# Side-chain swaps in a nanobody against a spider DUF4817 domain

The site on this DUF4817 domain-containing protein from Araneoidea poses a mixed chemical problem. A binder must cover helices that interleave hydrophobic and polar side chains, while also meeting a charged strand with exposed backbone groups. The binder here is a 122-residue nanobody, numbered sequentially along its chain. All structures and effects below are predictions from a structural model, unverified by experiment.

Target sequence: MWTPQQKAQCVSWFIETKSDTQVQRNFRTNFQRDPPSRPSIRAWHTSFMSTGSVLHKSGAGRPSTSPENVERIRP

Starting nanobody: QVQLQESGGGLVQPGGSLTLSCAASGYDTDVLVSGWFRQAPGKENEGVAAINVQKGVQTYADSVKGRFTISRDNAKDTVYLRMNSLKPEDTAIYYCASLSMKTSDSDPVFYWGQGTQVTVSS

The predicted pose of the binder on its target:
């Protein structure tokens, strides 16, 4: 299971490089481990850009009238 | 903790322009990605634009490419969304968001603002 830190970093690198392969290389360098699959990296980015949900699965709908909206990202 | 406050929303005619701003406070967080999401009535949230903070590289949803521009002023911790050629389907509550992490060992935190309404009436 991938950690929230690893997922968040992959999303940031994919936005930066626009390349799942380069994200894999950055992951190997930064974490010293085998990277996630290219499809996993693309899916995390797509989910993030769709709903922000890759890092935390929320229910349907937007944040309500809460004055502050913070989601913690869990393993 | 970071708080995000959007401003700049309003009512605009089709083809018009708006610039949204998102000011952050509570600066003790390393921001990885800044972005804008929107939620139209009866729809799920969708990502509109994002910027990788370290390199300043932007990405956009296909529906807004060429019309919207995201930018970030790192000195002020402020994110902007310049929206041109607005269409009725751009009508939504727009939320700024921040994906933040102090170190690779800390839990990342995803912050949302309160939202600002953009209405494009035909």
């Amino acid at each position: 299971m991938w950690t929230p830190q690893q997922k968040a970093q992959c999303v940031s690198w994919f936005i930066e490089t626009k390349s799942d392969t380069q994200v894999q290389r950055n992951f190997r360098t930064n974490f010293q481990r085998d990277p996630p699959s290219r499809p996993s990296i693309r899916a995390w980015h797509t989910s993030f850009m769709s709903t922000g949900s890759v890092l935390h699965k929320s229910g349907a709908g937007r944040p309500s009238t809460s004055p502050e909206n913070v989601e913690r990202i869990r393993p | 903790q970071v708080q995000l406050q959007e401003s700049g929303g309003g009512l605009v005619q089709p083809g018009g322009s708006l610039t949204l701003s998102c000011a952050a406070s509570g600066y003790d967080t390393d921001v990885l990605v800044s972005g804008w999401f929107r939620q139209a009535p009866g729809k799920e949230n969708e990502g509109v634009a994002a910027i990788n903070v370290q390199k300043g590289v932007q990405t956009y949803a296909d529906s807004v490419k060429g019309r919207f521009t995201i930018s970030r002023d790192n000195a002020k911790d402020t994110v902007y969304l310049r929206m041109n050629s607005l269409k009725p389907e751009d009508t939504a509550i727009y939320y700024c968001a921040s994906l933040s992490m102090k170190t690779s060992d800390s839990d990342p935190v995803f912050y949302w603002g309160q939202g600002t309404q953009v209405t494009v009436s035909s």

Each design makes one swap in the working design, the best so far, and is compared with it.

## 1. V33N

V33N is predicted to make the nanobody bind more loosely. Val33 in CDR1 rests against target Ser12, Ile15 and Phe48, whereas the asparagine variant cannot be placed reliably. A polar amide probably suits this largely hydrophobic patch poorly, and valine stays.

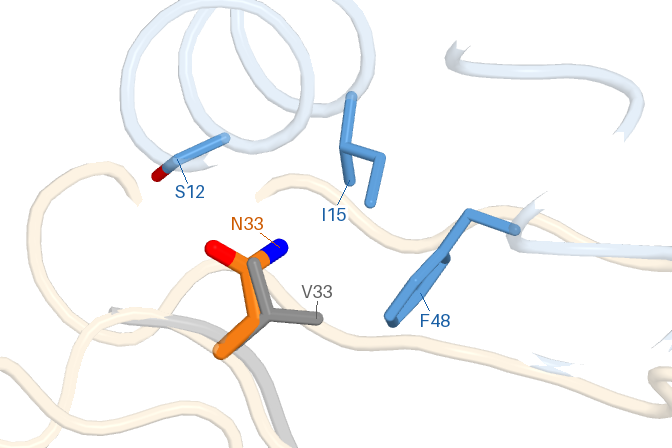
V33N, laid onto the earlier pose near target Ser12, Ile15 and Phe48, with the old side chain gray, the new one orange and target residues blue. The close-ups each come from a single predicted structure, whose polar contacts are dashed; a bond that most other predictions lack is treated as absent in the text.

## 2. L32I

The L32I variant shows essentially unchanged predicted binding. Leu32 in CDR1 contacts target Ala8, while isoleucine only grazes Ala8 and Ser12. The exact branching of this side chain seems to matter little, and leucine is retained.

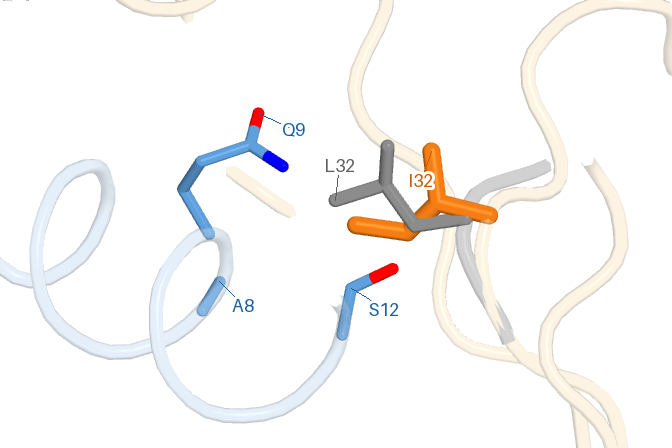
L32I beside target Ala8, Gln9 and Ser12.

## 3. D105T

Carrying D105T, the nanobody is expected to bind much as the working design does. Asp105 in CDR3 only brushes target Gln5, and threonine makes no lasting contact. The aspartate's charge appears to contribute little, and the swap is not adopted.

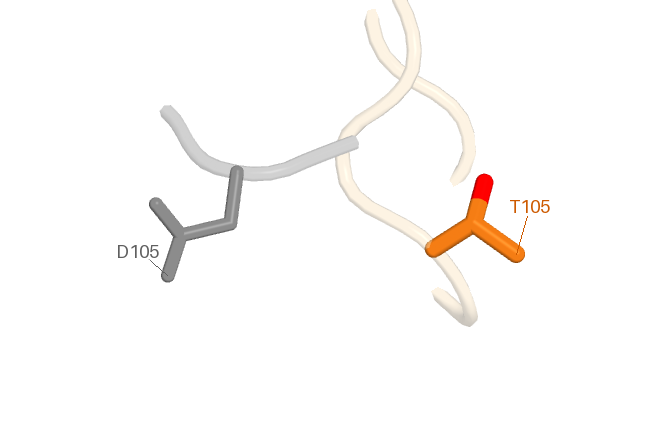
D105T, with the old binder laid onto the new pose and no target residue close enough to be drawn.

## 4. N52Y

The computed verdict on N52Y is reduced binding. Asn52 in CDR2 hydrogen-bonds to the side chain and backbone of target Ser12 and lies against Ile15 and Glu16. Tyrosine yields no dependable pose, perhaps because its long ring cannot fit this close polar contact. Asparagine stays.

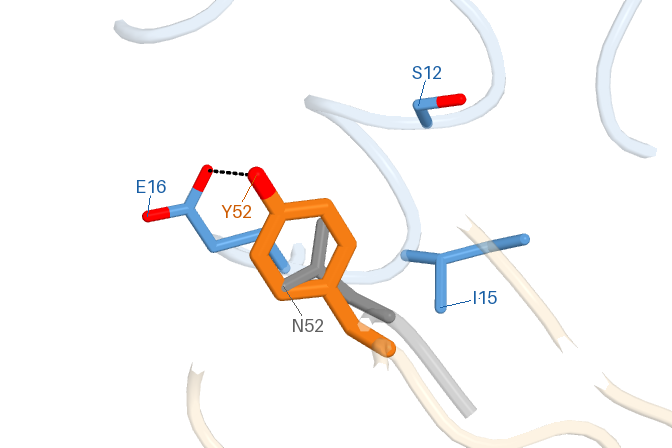
N52Y beside target Ser12, Ile15 and Glu16.

## 5. Y111I

With Y111I, predicted binding stays near that of the working design. Tyr111 in CDR3 leans on target Val70, while isoleucine merely skims Asn69 and Val70. The ring's contact seems dispensable, but the swap offers no advantage and is left out.

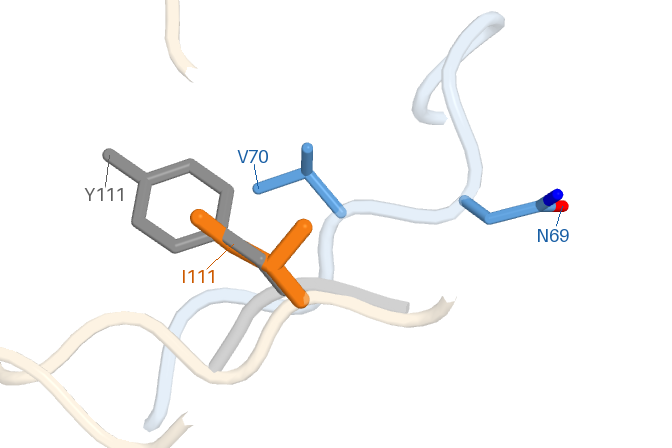
Y111I beside target Asn69 and Val70.

## 6. L99Y

The L99Y variant shows far poorer predicted binding. Leu99 in CDR3 sits against target Ala8 and Phe48, bridging two helices, and the tyrosine variant has no convincing placement. This hydrophobic space probably cannot accommodate a rigid ring with a hydroxyl, so leucine remains.

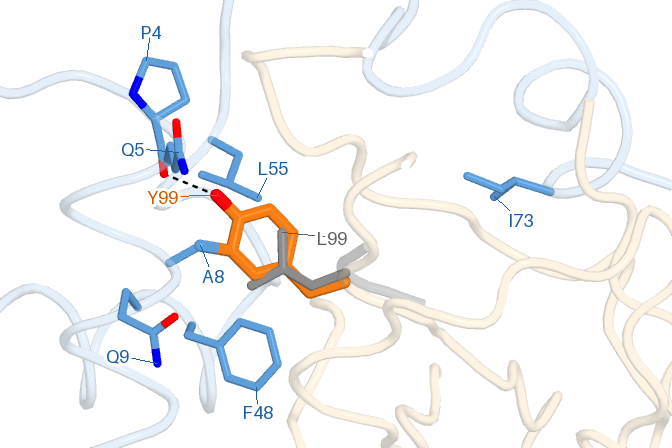
L99Y among target residues including Pro4, Ala8, Phe48 and Ile73.

## 7. N52H

Carrying N52H, the nanobody is modelled as binding about as well as the working design. Histidine keeps the hydrogen bond to the target's Ser12 side chain and the Glu16 contact, but loses Ile15 and the bond to the Ser12 backbone. Set beside N52Y, this suggests that a smaller ring is tolerated if it still reaches the serine hydroxyl. Asn52 is kept.

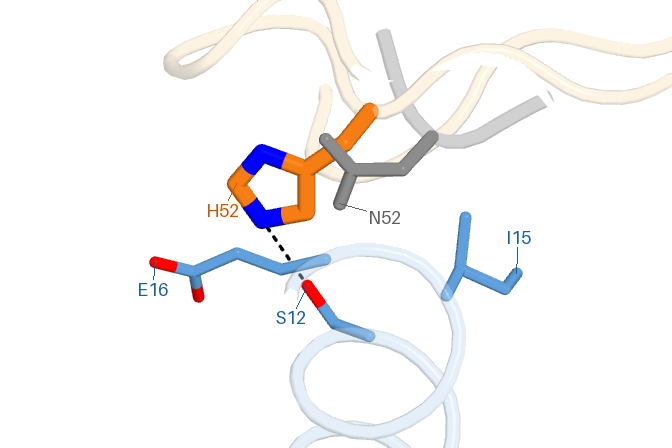
N52H beside target Ser12, Ile15 and Glu16.

## 8. D107L

The computed verdict on D107L is little change in binding. Asp107 in CDR3 hydrogen-bonds to target Gln5 and forms a salt bridge with Arg72, whereas leucine hardly reaches either. Such polar pairs may gain little over interacting with water, which would explain why their loss is tolerated. Aspartate stays.

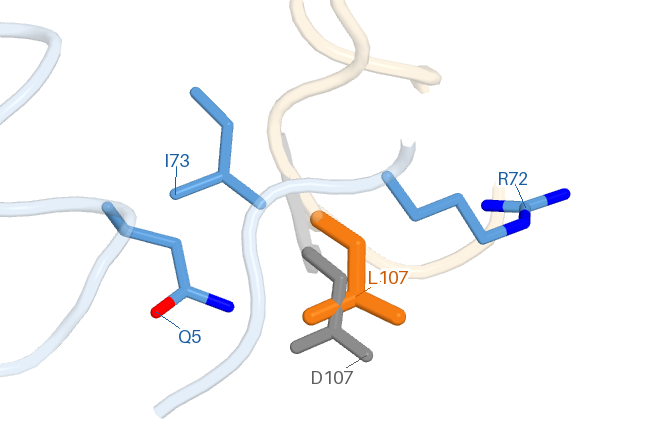
D107L beside target Gln5, Arg72 and Ile73.

## 9. V57G

V57G is predicted to make the nanobody bind far more tightly. Val57 in CDR2 rests against target Glu16, while glycine hydrogen-bonds to that residue through its backbone. Nearby, binder Ala50 trades target Met49 for Ile15, and Asn52 loses its Ile15 contact. Removing the side chain probably lets the loop approach or bend enough to form the new bond. This becomes the working design.

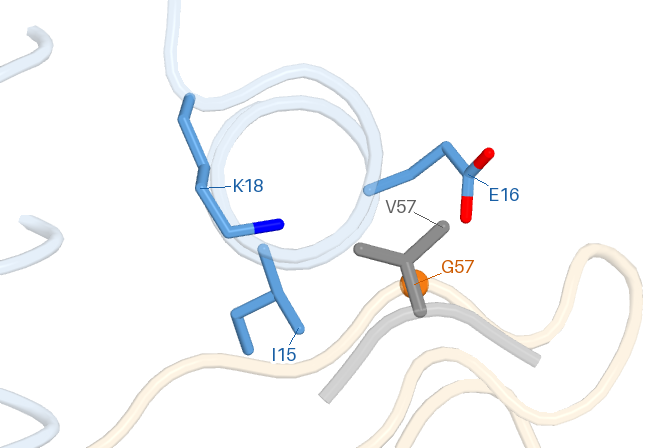
V57G beside target Ile15, Glu16 and Lys18.

## 10. V109K

The V109K variant shows roughly unchanged predicted binding. Val109 in CDR3 touches target Val70, but lysine finds no steady partner despite the nearby target Glu68 and Glu71. It may simply point into solvent, and the swap is not carried forward.

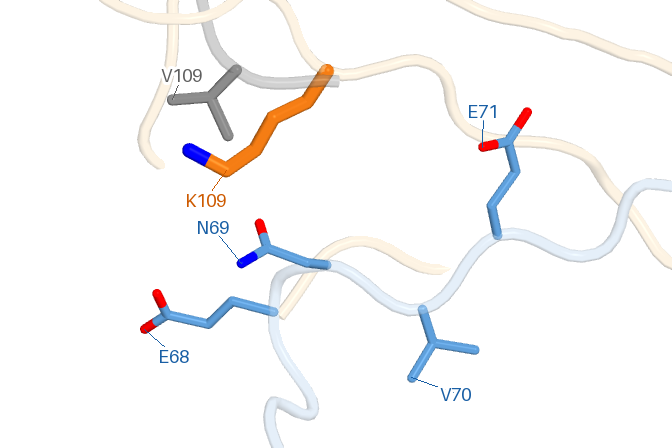
V109K beside target Glu68, Asn69, Val70 and Glu71.

## 11. G57Y

Carrying G57Y, the nanobody is expected to be a far weaker binder than the working design. Gly57 bonds to target Glu16 through its backbone, and with tyrosine no reliable pose emerges. Together with the valine result, this suggests that the position needs glycine's small size or flexibility. Glycine remains.

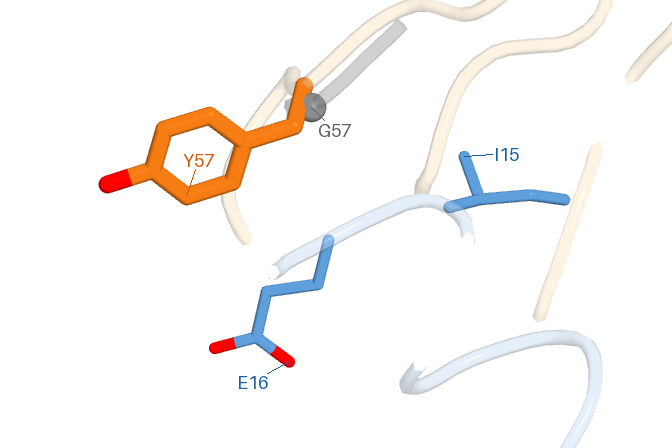
G57Y beside target Ile15 and Glu16.

## 12. P108A

The computed verdict on P108A is improved binding. Pro108 in CDR3 contacts target Pro4, Gln5, Ala8 and Ile73. Alanine keeps only Pro4 and Ile73, but adds a backbone-to-backbone hydrogen bond with Ile73. Proline has no amide hydrogen, so freeing that donor plausibly extends the loop's pairing with the target strand. Binder Leu99 also gains target Val11, although backbone bonds from Asp105 and Ser106 to target Gln5 lapse. The swap joins V57G in the working design.

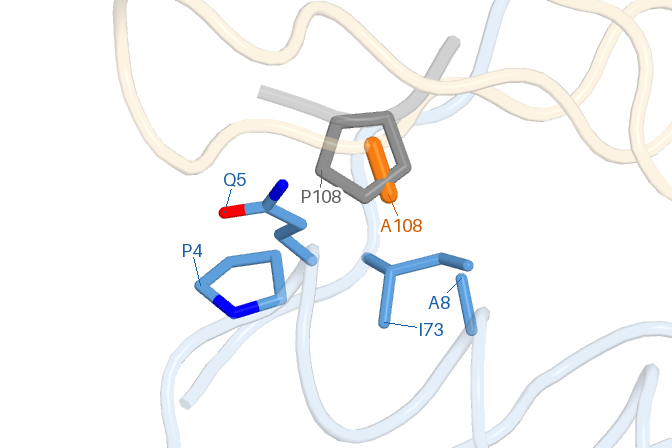
P108A beside target Pro4, Gln5, Ala8 and Ile73.

## 13. L99Y

On this updated background, L99Y is again predicted to loosen binding greatly. Leu99 contacts target Ala8, Val11 and Phe48, while tyrosine exchanges Val11 for Ile73. Binder Leu32, Tyr95 and Ala108 also lose their contacts with target Ser12, Pro63 and Ile73, respectively. The larger ring seems to push the surrounding interface out of place, and leucine is kept.

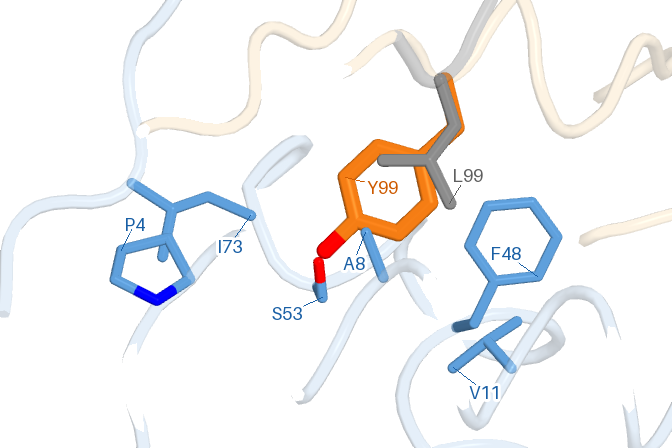
L99Y among target residues including Ala8, Val11, Phe48 and Ile73.

## 14. F110M

The F110M variant shows better predicted binding. Phe110 in CDR3 lies against target Phe48 and pairs its backbone with Glu71. Methionine preserves both and adds contact with target Gly52, while binder Val109 gains target Arg72. A slimmer side chain may settle more easily between helix and strand. The swap enters the working design.

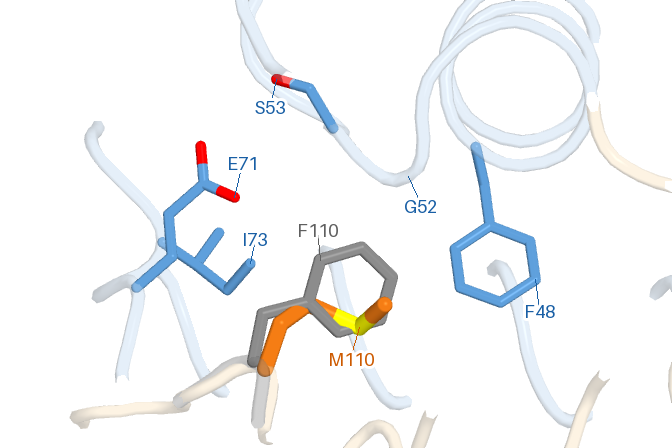
F110M beside target Phe48, Gly52, Glu71 and Ile73.

## 15. Y111H

Carrying Y111H, the nanobody is expected to bind much like the working design. The tyrosine's contact with target Val70 gives way to glancing contact with Asn69 and Val70. As with isoleucine, the position seems insensitive to side-chain identity, and Tyr111 stays.

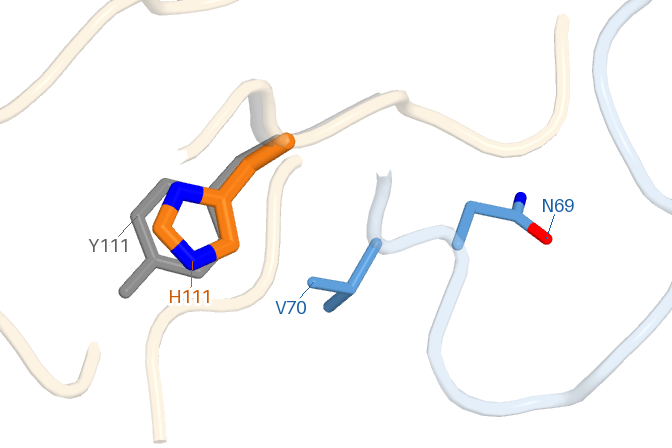
Y111H beside target Asn69 and Val70.

## 16. K55N

The computed verdict on K55N is reduced binding. Lys55 in CDR2 lies along target Glu16. Asparagine keeps that contact and adds a hydrogen bond, but the bond from binder Gly57 to Glu16 disappears. The new bond may displace a more useful one, and losing a positive charge beside glutamate could also cost. Lysine is retained.

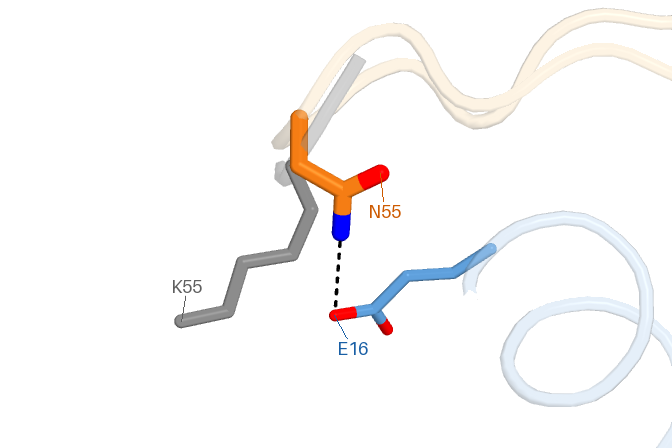
K55N beside target Glu16.

## 17. M110V

With M110V, predicted binding is about level with the working design. Valine keeps the backbone bond to target Glu71 but exchanges Phe48 and Gly52 for Ile73. Since it matches methionine without reaching Gly52, shedding the phenylalanine ring may matter more than that particular contact. Met110 stays.

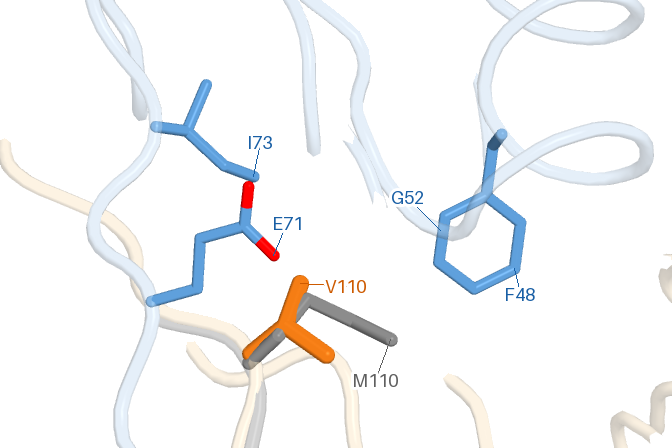
M110V beside target Phe48, Gly52, Glu71 and Ile73.

## The final design and what the target favors

The best design carries V57G + P108A + F110M. It is predicted to bind far better than the starting nanobody, with a confidently modelled interface.

Final nanobody: QVQLQESGGGLVQPGGSLTLSCAASGYDTDVLVSGWFRQAPGKENEGVAAINVQKGGQTYADSVKGRFTISRDNAKDTVYLRMNSLKPEDTAIYYCASLSMKTSDSDAVMYWGQGTQVTVSS

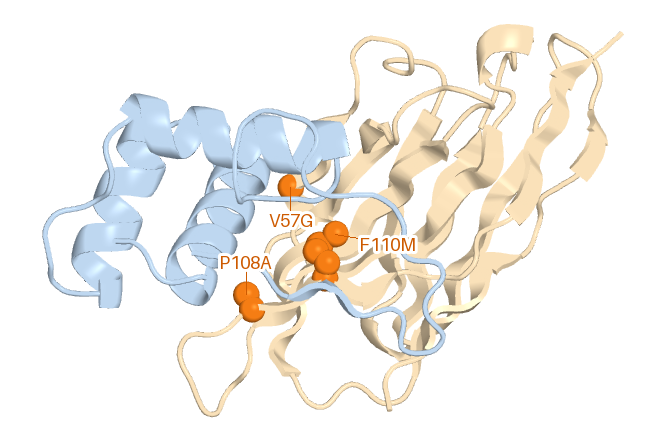
The final complex, with the target pale blue, the binder pale orange and side chains that differ from the start as orange spheres.

The predictions favor compact hydrophobic side chains against the target's helices: binder Val33 at Ser12, Ile15 and Phe48, and binder Leu99 at Ala8, Val11 and Phe48. At binder position 110, aliphatic methionine or valine is preferred to phenylalanine. Target Ser12 suits a modestly sized hydrogen-bonding partner, asparagine or histidine, at position 52.

They also favor an accessible binder backbone. Gly57 bonds to target Glu16, with Lys55 alongside, while Ala108, Met110 and Trp112 pair with target Ile73, Glu71 and Asn69. Binder positions 32, 105, 107, 109 and 111 tolerate the swaps tried without benefiting from them.

The choices to avoid, on these predictions, are tyrosine at binder positions 52, 57 or 99, valine at 57, asparagine at 33 or 55, and proline at 108, where it withholds a backbone donor.